The target was an HxlR family transcriptional regulator from Bacteroidota.

Target sequence: MAERKTNSSNYQNQSFLENKCPLNELLYSMSRRWTTDILFCIEEGKNRFSAIREELTYITDHILSDRLKVLEKSGLISRLQFPGMPPKVTYSLTDNGVELCRLLEQLCEFSSIIYEDKTVTALTA

Starting binder sequence: SPDEDELKYQARFILLVEGYLFVKAKQAGELSKEEQQAILNSMRAFAASKGIDAEEIERFIAALMAQ

The two are predicted to dock like this:
Amino acid sequence: MAERKTNSSNYQNQSFLENKCPLNELLYSMSRRWTTDILFCIEEGKNRFSAIREELTYITDHILSDRLKVLEKSGLISRLQFPGMPPKVTYSLTDNGVELCRLLEQLCEFSSIIYEDKTVTALTA
Amino acid sequence: SPDEDELKYQARFILLVEGYLFVKAKQAGELSKEEQQAILNSMRAFAASKGIDAEEIERFIAALMAQ
Repeated sequence: MAERKTNSSNYQNQSFLENKCPLNELLYSMSRRWTTDILFCIEEGKNRFSAIREELTYITDHILSDRLKVLEKSGLISRLQFPGMPPKVTYSLTDNGVELCRLLEQLCEFSSIIYEDKTVTALTA
Repeated sequence: SPDEDELKYQARFILLVEGYLFVKAKQAGELSKEEQQAILNSMRAFAASKGIDAEEIERFIAALMAQ
């Protein structure tokens, strides 16, 4: 008991500002521009490459492709390919992706309180 | 510069998450006053290292402490 208290460091040992926690790699990945926007698009049913691109007007195809690959590798979305000519590709949230979107919505709400004039868009803009 | 803008965007996102965790820990009574100051100073140093000006980080910190 006292040994954990003497360091007063559970928060600081877990703080990503010092880059000592595996959470830091996920957080840095999520902090890249467009990543949260793309997740929210997929949650809202805009789940094809072209639909996401049209929603996020200034994203380039290269960036969108890169972010989708990172999100898939991170286990936050699934890429689904259906037979056809051409094949249809859609993206969906995994269970972890759904949970992350819930946490991101809490962060958006917190952001609006902190800045007093923003709602959801502060993290997506 | 685009690289500098990206770094500031990332820094602000990281500060927002750190601020959220700080407020939750503070409201739960889990942080002494000394621990609170240390965390806030760490946020200041991080913000400065990423080019966020002192006025911006102090407004952010003031908003955190009001919670």

Nothing was measured in a lab: every structure and every effect described here was a computed prediction.

## Variant 1: positions 9 and 46

Leucine in place of both Tyr9 and Phe46 of the starting binder made predicted binding much weaker. Leu9 still lay against target Arg33 but could not make tyrosine's hydrogen bond to the backbone of target Leu123. Leu46 lost touch with target Leu17, and the binder shifted. Either smaller side chain may have been responsible, and the starting design was retained.

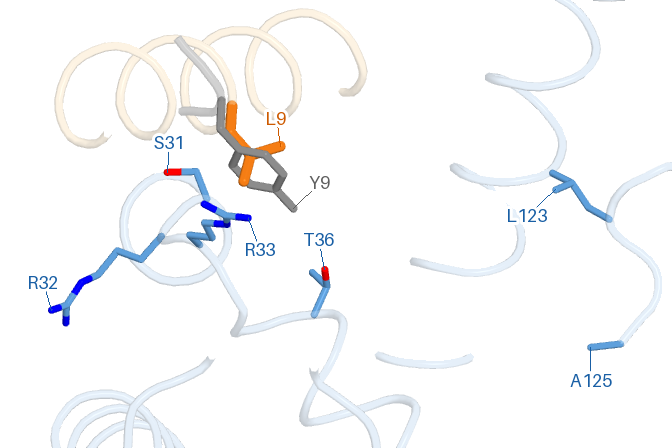
Leucine in place of Tyr9 near target Arg33 and Leu123, with the old side chain gray, the new one orange and target residues blue. These views use one predicted model apiece and draw its polar contacts as dashes; only those that persist from model to model count as bonds in the text.

## Variant 2: positions 13 and 20

Tyrosine in place of Phe13, with phenylalanine in place of Tyr20, gave a predicted gain. On the binder's first helix, Tyr13 kept its ring against target Leu27, Met30, Ser31 and Leu123 and added a hydrogen bond to target Thr36. Phe20 gave up a hydrogen bond to target Gln106 but stayed against target Leu107 and Phe110. A hydroxyl may have been more useful at 13 than at 20, though neither replacement was tested alone. This became the best design so far.

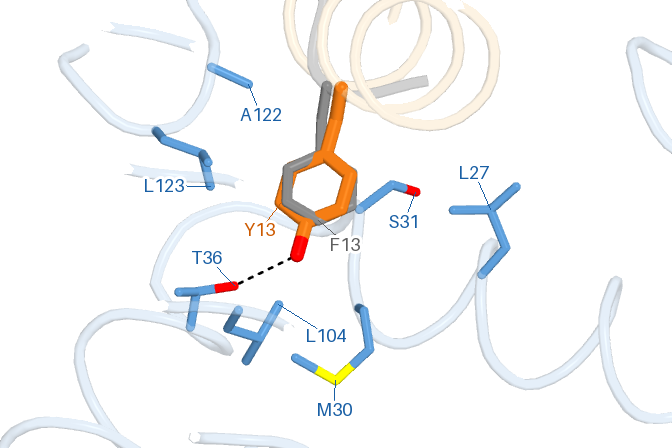
Tyrosine in place of Phe13, among target Leu27, Met30, Ser31 and Thr36.

## Variant 3: positions 6 and 35

Tyrosine in place of Glu6 and methionine in place of Glu35 were expected to hurt badly. Glu6 had formed a salt bridge with target Arg33 and a hydrogen bond to its backbone, whereas the uncharged tyrosine only grazed that loop, and the binder moved. Since Glu35 had hardly reached the target, the lost charge pair seemed the likelier cause.

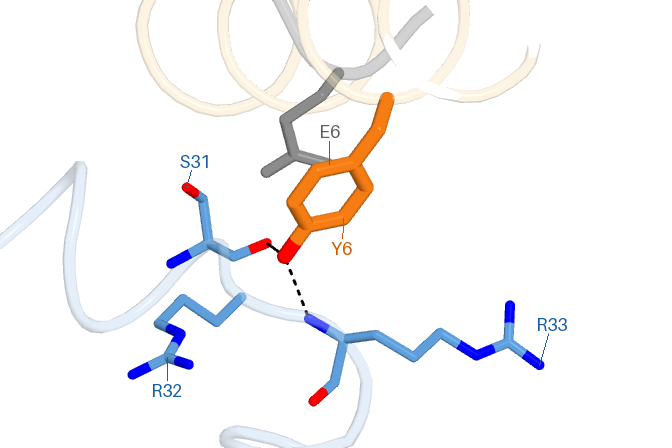
Tyrosine in place of Glu6, beside target Ser31, Arg32 and Arg33.

## Variant 4: positions 43 and 64

Phenylalanine in place of Met43, with isoleucine in place of Leu64, was predicted to be neutral. Phe43, on the second helix, found a new contact with target Phe16. Ile64, on the third, kept target Ile114 but lost target Phe110. The two changes in hydrophobic packing may have offset each other, and neither was kept.

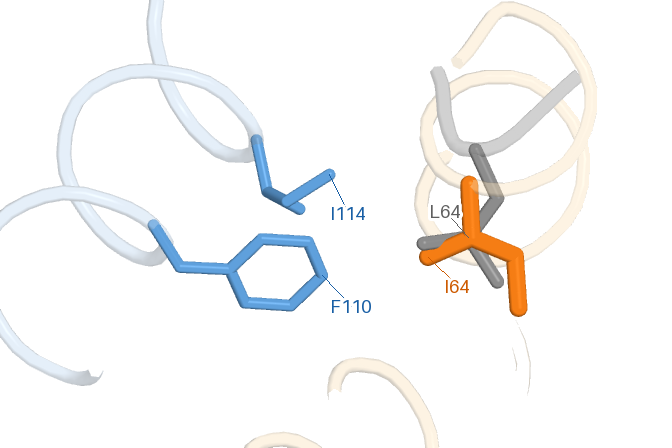
Isoleucine in place of Leu64, with target Phe110 and Ile114.

## Variant 5: positions 35 and 38

With alanine in place of Glu35 and leucine in place of Ala38, predicted binding was essentially unchanged. These second-helix positions had only brushed target Ser8 and Gln12, and the larger Leu38 merely skimmed target Tyr11. They were probably too peripheral to matter much, and variant 2 remained the best design so far.

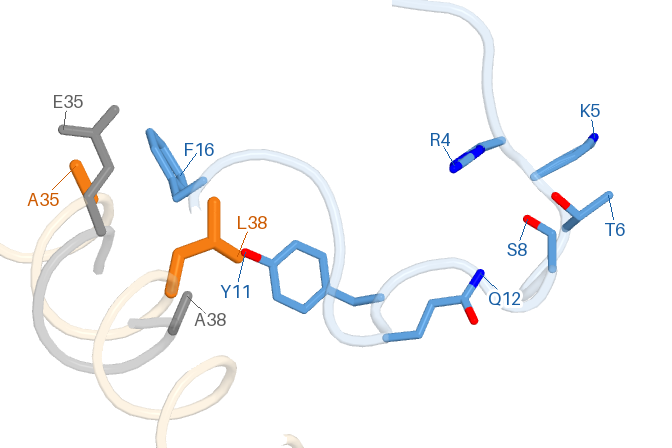
Alanine in place of Glu35 and leucine in place of Ala38, near target Ser8, Tyr11 and Gln12.

## Variant 6: positions 12 and 60

A large predicted loss followed from tyrosine in place of Arg12 and proline in place of Phe60. Phe60 had rested on target Ile114 and Tyr115, but proline reached only the latter, and Tyr12 found no lasting partner in the shifted complex. Proline lacks a backbone amide hydrogen, so it may also have disturbed the third helix.

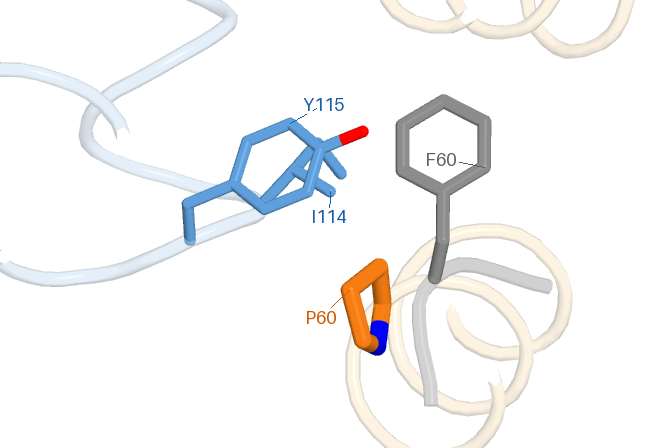
Proline in place of Phe60, with target Ile114 and Tyr115.

## Variant 7: positions 13 and 56

Histidine in place of Tyr13, with methionine in place of Glu56, was predicted to be strongly deleterious. The binder could not be placed reliably, so its new contacts were unknown. Glu56 had been marginal, which pointed toward position 13, where a smaller, more polar ring might fit poorly against target Leu27 and Met30.

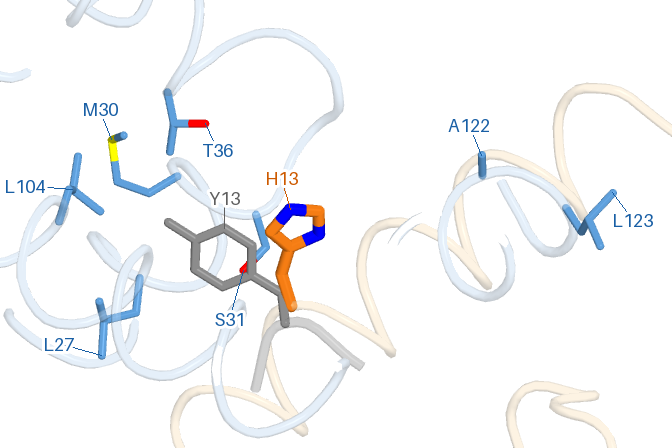
Histidine in place of Tyr13, with target Leu27, Met30 and Thr36.

## Variant 8: positions 14, 17, 18 and 35

Glutamine in place of both Ile14 and Glu35, methionine in place of Val17 and alanine in place of Glu18 left predicted binding far weaker. Met17 kept valine's partners, target Leu107 and Leu27. However, Gln14 lay against target Ser31 instead of Leu27, and binder Tyr13 also lost that leucine as the binder moved. A polar side chain at 14 plausibly suited this hydrophobic spot poorly.

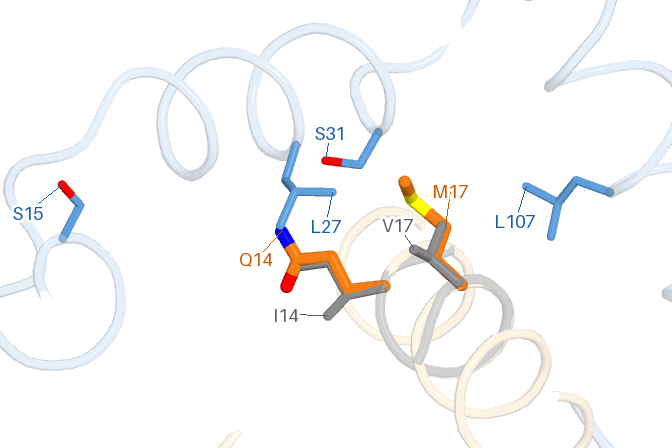
Glutamine in place of Ile14 and methionine in place of Val17, near target Leu27, Ser31 and Leu107.

## Variant 9: positions 6 and 13

Proline in place of Glu6 and leucine in place of Tyr13 brought a large predicted loss. No trustworthy arrangement of the complex emerged. On chemical grounds, proline could not pair with the charge of target Arg33, and leucine's side chain could not hydrogen bond to target Thr36, so both may have contributed.

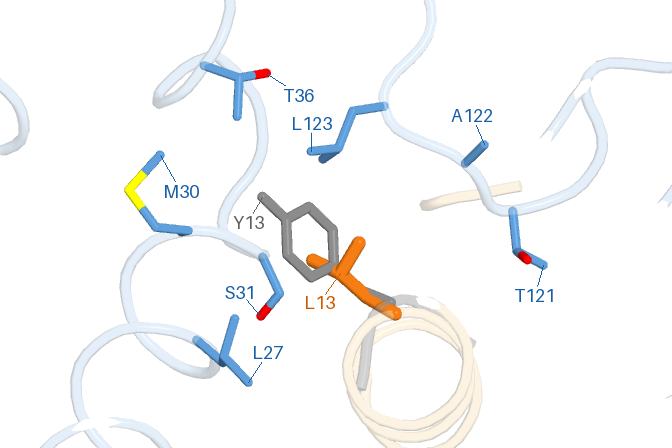
Leucine in place of Tyr13, with target Leu27, Met30 and Thr36.

## Variant 10: positions 12, 21, 34 and 39

Tyrosine in place of both Arg12 and Ile39, serine in place of Leu21 and histidine in place of Glu34 were expected to hurt greatly. Tyr12 gained packing against target Leu123, and Tyr39 against target Phe16. Yet the binder shifted, losing the salt bridge from its Glu6 and the hydrogen bond from its Tyr9 to the backbone of target Ala122. The new contacts apparently did not make up for those displaced.

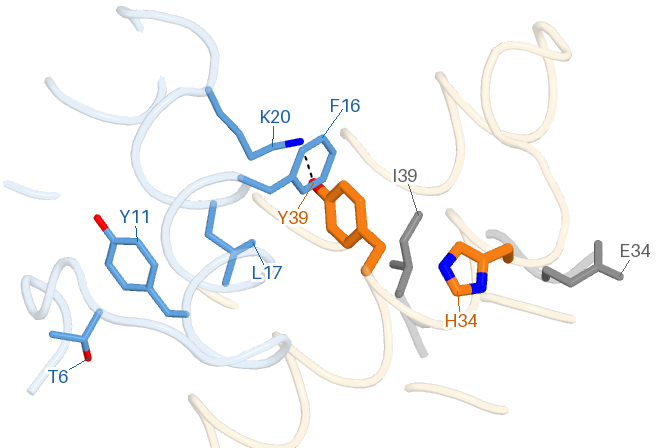
Tyrosine in place of Ile39 and histidine in place of Glu34, near target Tyr11, Phe16 and Leu17.

## Variant 11: positions 6 and 14

Predicted binding was much weaker with leucine in place of Glu6 and lysine in place of Ile14. The modelled complex was too uncertain to interpret. Removing the acidic partner of target Arg33 and putting a charge beside target Leu27 were both plausible causes.

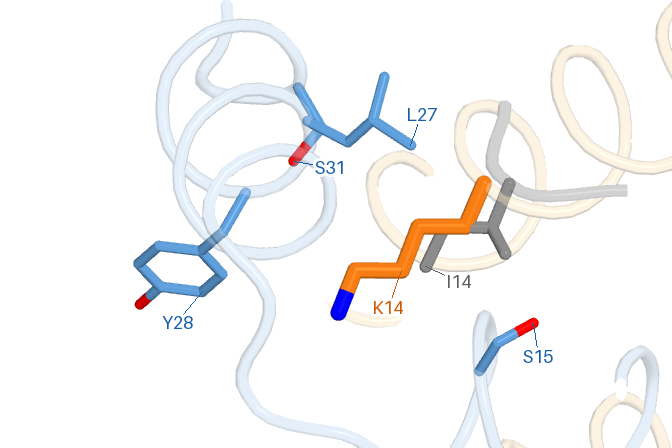
Lysine in place of Ile14, with target Leu27, Tyr28 and Ser31.

## Variant 12: positions 21, 56, 60 and 64

Arginine in place of Leu21, histidine in place of Glu56, tyrosine in place of Phe60 and methionine in place of Leu64 were predicted to be highly deleterious. Tyr60 preserved the contacts with target Ile114 and Tyr115, but Met64 only grazed target Phe110 and Ile114. Arg21 brought a charge near target Leu23 and Leu27, and the binder moved. Looser packing or that charge could have accounted for the loss.

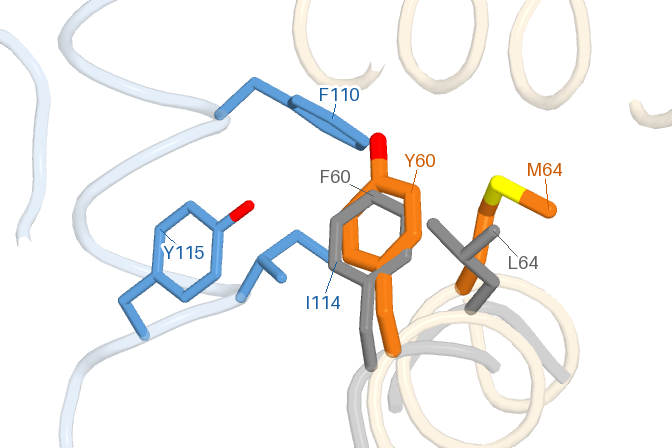
Tyrosine in place of Phe60 and methionine in place of Leu64, with target Phe110, Ile114 and Tyr115.

## Variant 13: positions 9, 16, 23 and 56

Phenylalanine in place of Tyr9, tyrosine in place of Leu16, alanine in place of Val23 and aspartate in place of Glu56 produced a large predicted loss. There was no dependable placement to explain it. Binder Leu16 and Val23 had both rested on target Phe110, so crowding at 16 and a gap at 23 were possibilities.

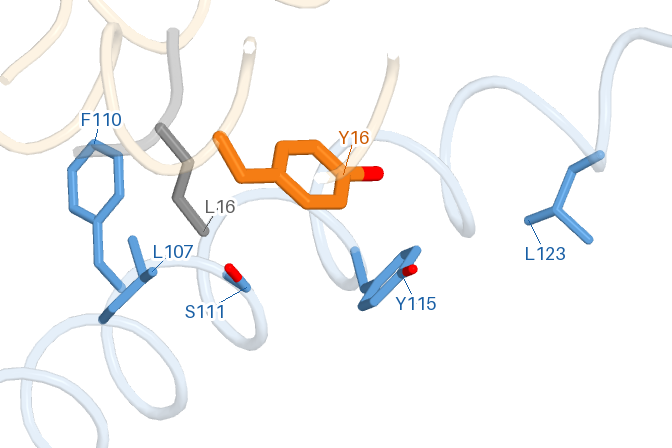
Tyrosine in place of Leu16, with target Phe110, Ser111 and Leu123.

## Variant 14: positions 13 and 18

Phenylalanine in place of Tyr13, with valine in place of Glu18, was expected to hurt severely. The binder's position became uncertain. Phenylalanine lacked the hydroxyl that had reached target Thr36, but the starting design had formed a defined interface with Phe13. Valine, a poorer helix former, may therefore have contributed, although Glu18 had no stable target contact in variant 2.

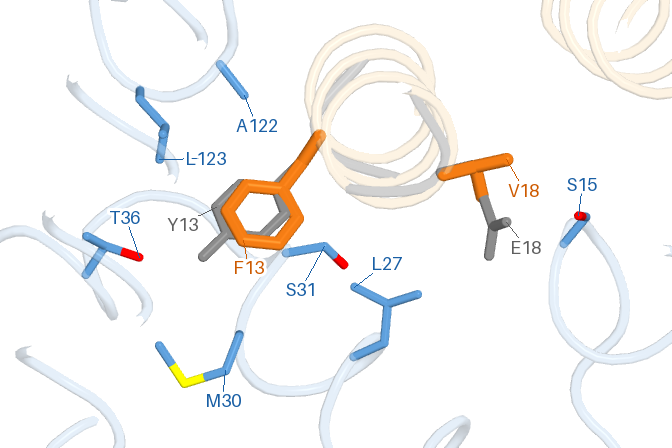
Phenylalanine in place of Tyr13 and valine in place of Glu18, overlaid on the earlier design's pose near target Ser15, Leu27 and Thr36.

## Variant 15: positions 10 and 17

Serine in place of Gln10 and phenylalanine in place of Val17 made predicted binding stronger. Gln10 had hydrogen bonded to target Ser31, and the shorter serine bonded to that residue's backbone. Phe17 offered a larger surface to the same target leucines, Leu27 and Leu107. Binder Ile14 also gained contact with target Ser31, and binder Tyr9 with target Arg32, suggesting a closer fit of the first helix. Both replacements were carried forward in the new best design so far.

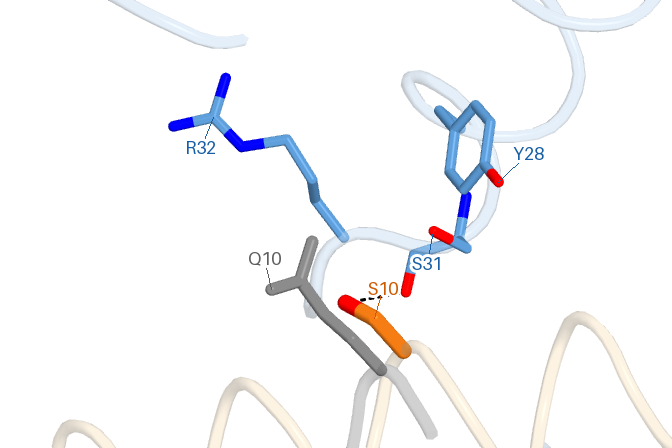
Serine in place of Gln10, beside target Tyr28, Ser31 and Arg32.

## Variant 16: positions 13, 17, 45 and 59

Methionine in place of both Tyr13 and Phe17, with glutamate in place of both Ala45 and Arg59, gave a large predicted loss. Met13 kept only target Ser31, losing tyrosine's hydrophobic partners and its bond to target Thr36. Met17 still reached both target leucines, and neither glutamate held a target contact in the shifted complex. Position 13 was thus the main suspect.

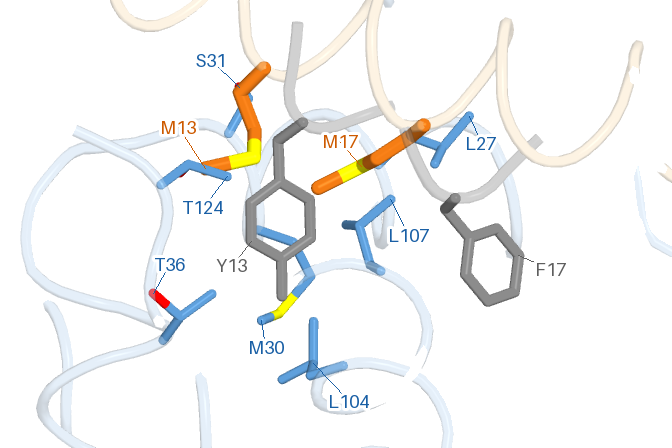
Methionine in place of Tyr13 and Phe17, among target Leu27, Met30, Thr36 and Leu107.

## Variant 17: positions 7, 9, 17 and 45

Glutamate in place of both Leu7 and Ala45, phenylalanine in place of Tyr9 and valine in place of Phe17 were predicted to be beneficial. Tyr9 had lain against target Arg32 and Arg33, and Phe9 added target Ser31, Thr124 and Ala125. Val17 kept target Leu27 but lost Leu107, while neither glutamate engaged the target. Broader packing at 9 may have outweighed the smaller side chain at 17. With all four replacements, this became the best design so far.

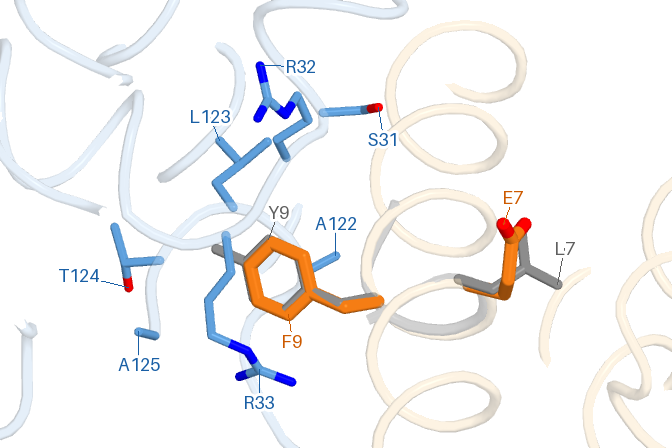
Phenylalanine in place of Tyr9 and glutamate in place of Leu7, with target Arg32, Arg33, Thr124 and Ala125.

## Variant 18: positions 13 and 20

With methionine in place of Tyr13 and tyrosine in place of Phe20, predicted binding was far weaker. Tyr20 restored the hydrogen bond to target Gln106, but Met13 lost target Leu27, Met30 and Thr36, and the binder shifted. The regained bond seemed a poor trade for what Tyr13 had supplied.

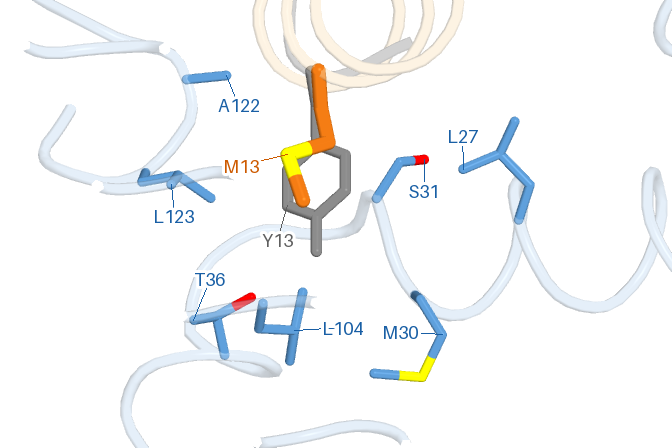
Methionine in place of Tyr13, with target Leu27, Met30, Ser31 and Thr36.

## Variant 19: positions 14, 19, 20 and 42

Threonine in place of Ile14, leucine in place of Gly19, tyrosine in place of Phe20 and aspartate in place of Ser42 were expected to hurt substantially. Ile14 had fitted against target Leu27, Tyr28 and Ser31, whereas threonine only brushed the serine. In the shifted binder, Tyr20 kept its packing without a hydrogen bond, and Leu19 and Asp42 scarcely met the target. Lost hydrophobic contact at 14 was the likeliest explanation.

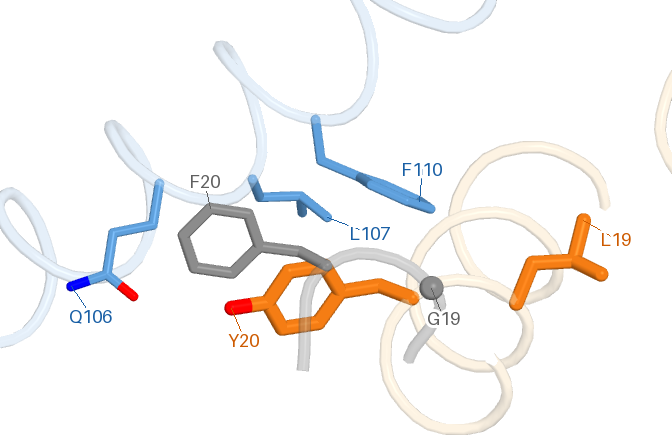
Tyrosine in place of Phe20 and leucine in place of Gly19, near target Gln106, Leu107 and Phe110.

## The resulting design

Variant 17 was the best overall, with a confidently modelled interface and much stronger predicted binding than the start. It carried Glu7, Phe9, Ser10, Tyr13, Phe20 and Glu45, with position 17 back at valine.

Final binder sequence: SPDEDEEKFSARYILLVEGFLFVKAKQAGELSKEEQQAILNSMREFAASKGIDAEEIERFIAALMAQ

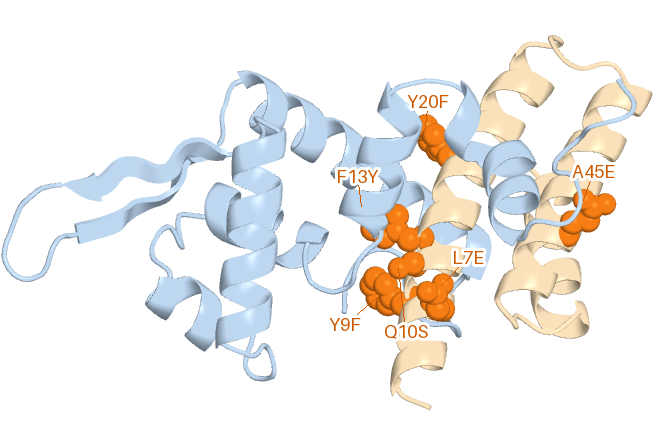
The whole final complex, with the target pale blue, the binder pale orange and side chains that differ from the start as orange spheres.

## What the predictions favored

Because replacements always came in groups, preferences at single positions remained inferences. The binder's first helix carried most of the interface. Its favored polar contacts were an acidic Glu6 for target Arg33, a small Ser10 for the backbone of target Ser31, and Tyr13, with a hydroxyl for target Thr36 and a ring for target Leu27 and Met30.

Around these, the predictions favored hydrophobic side chains: a ring at 9 between the target's Arg33 loop and its tail, isoleucine at 14 and valine or phenylalanine at 17 for target Leu27, and Leu16, Phe20 and Val23 around target Phe110. On the third helix, Phe60, Ala63 and Leu64 covered target Ile114 and its neighbors.

The predictions argued against removing the charge at 6, replacing Tyr13, making 14 polar or putting proline at 60. Extra packing from the second helix brought no predicted gain, and every variant that shifted the binder on the target came with a large predicted loss.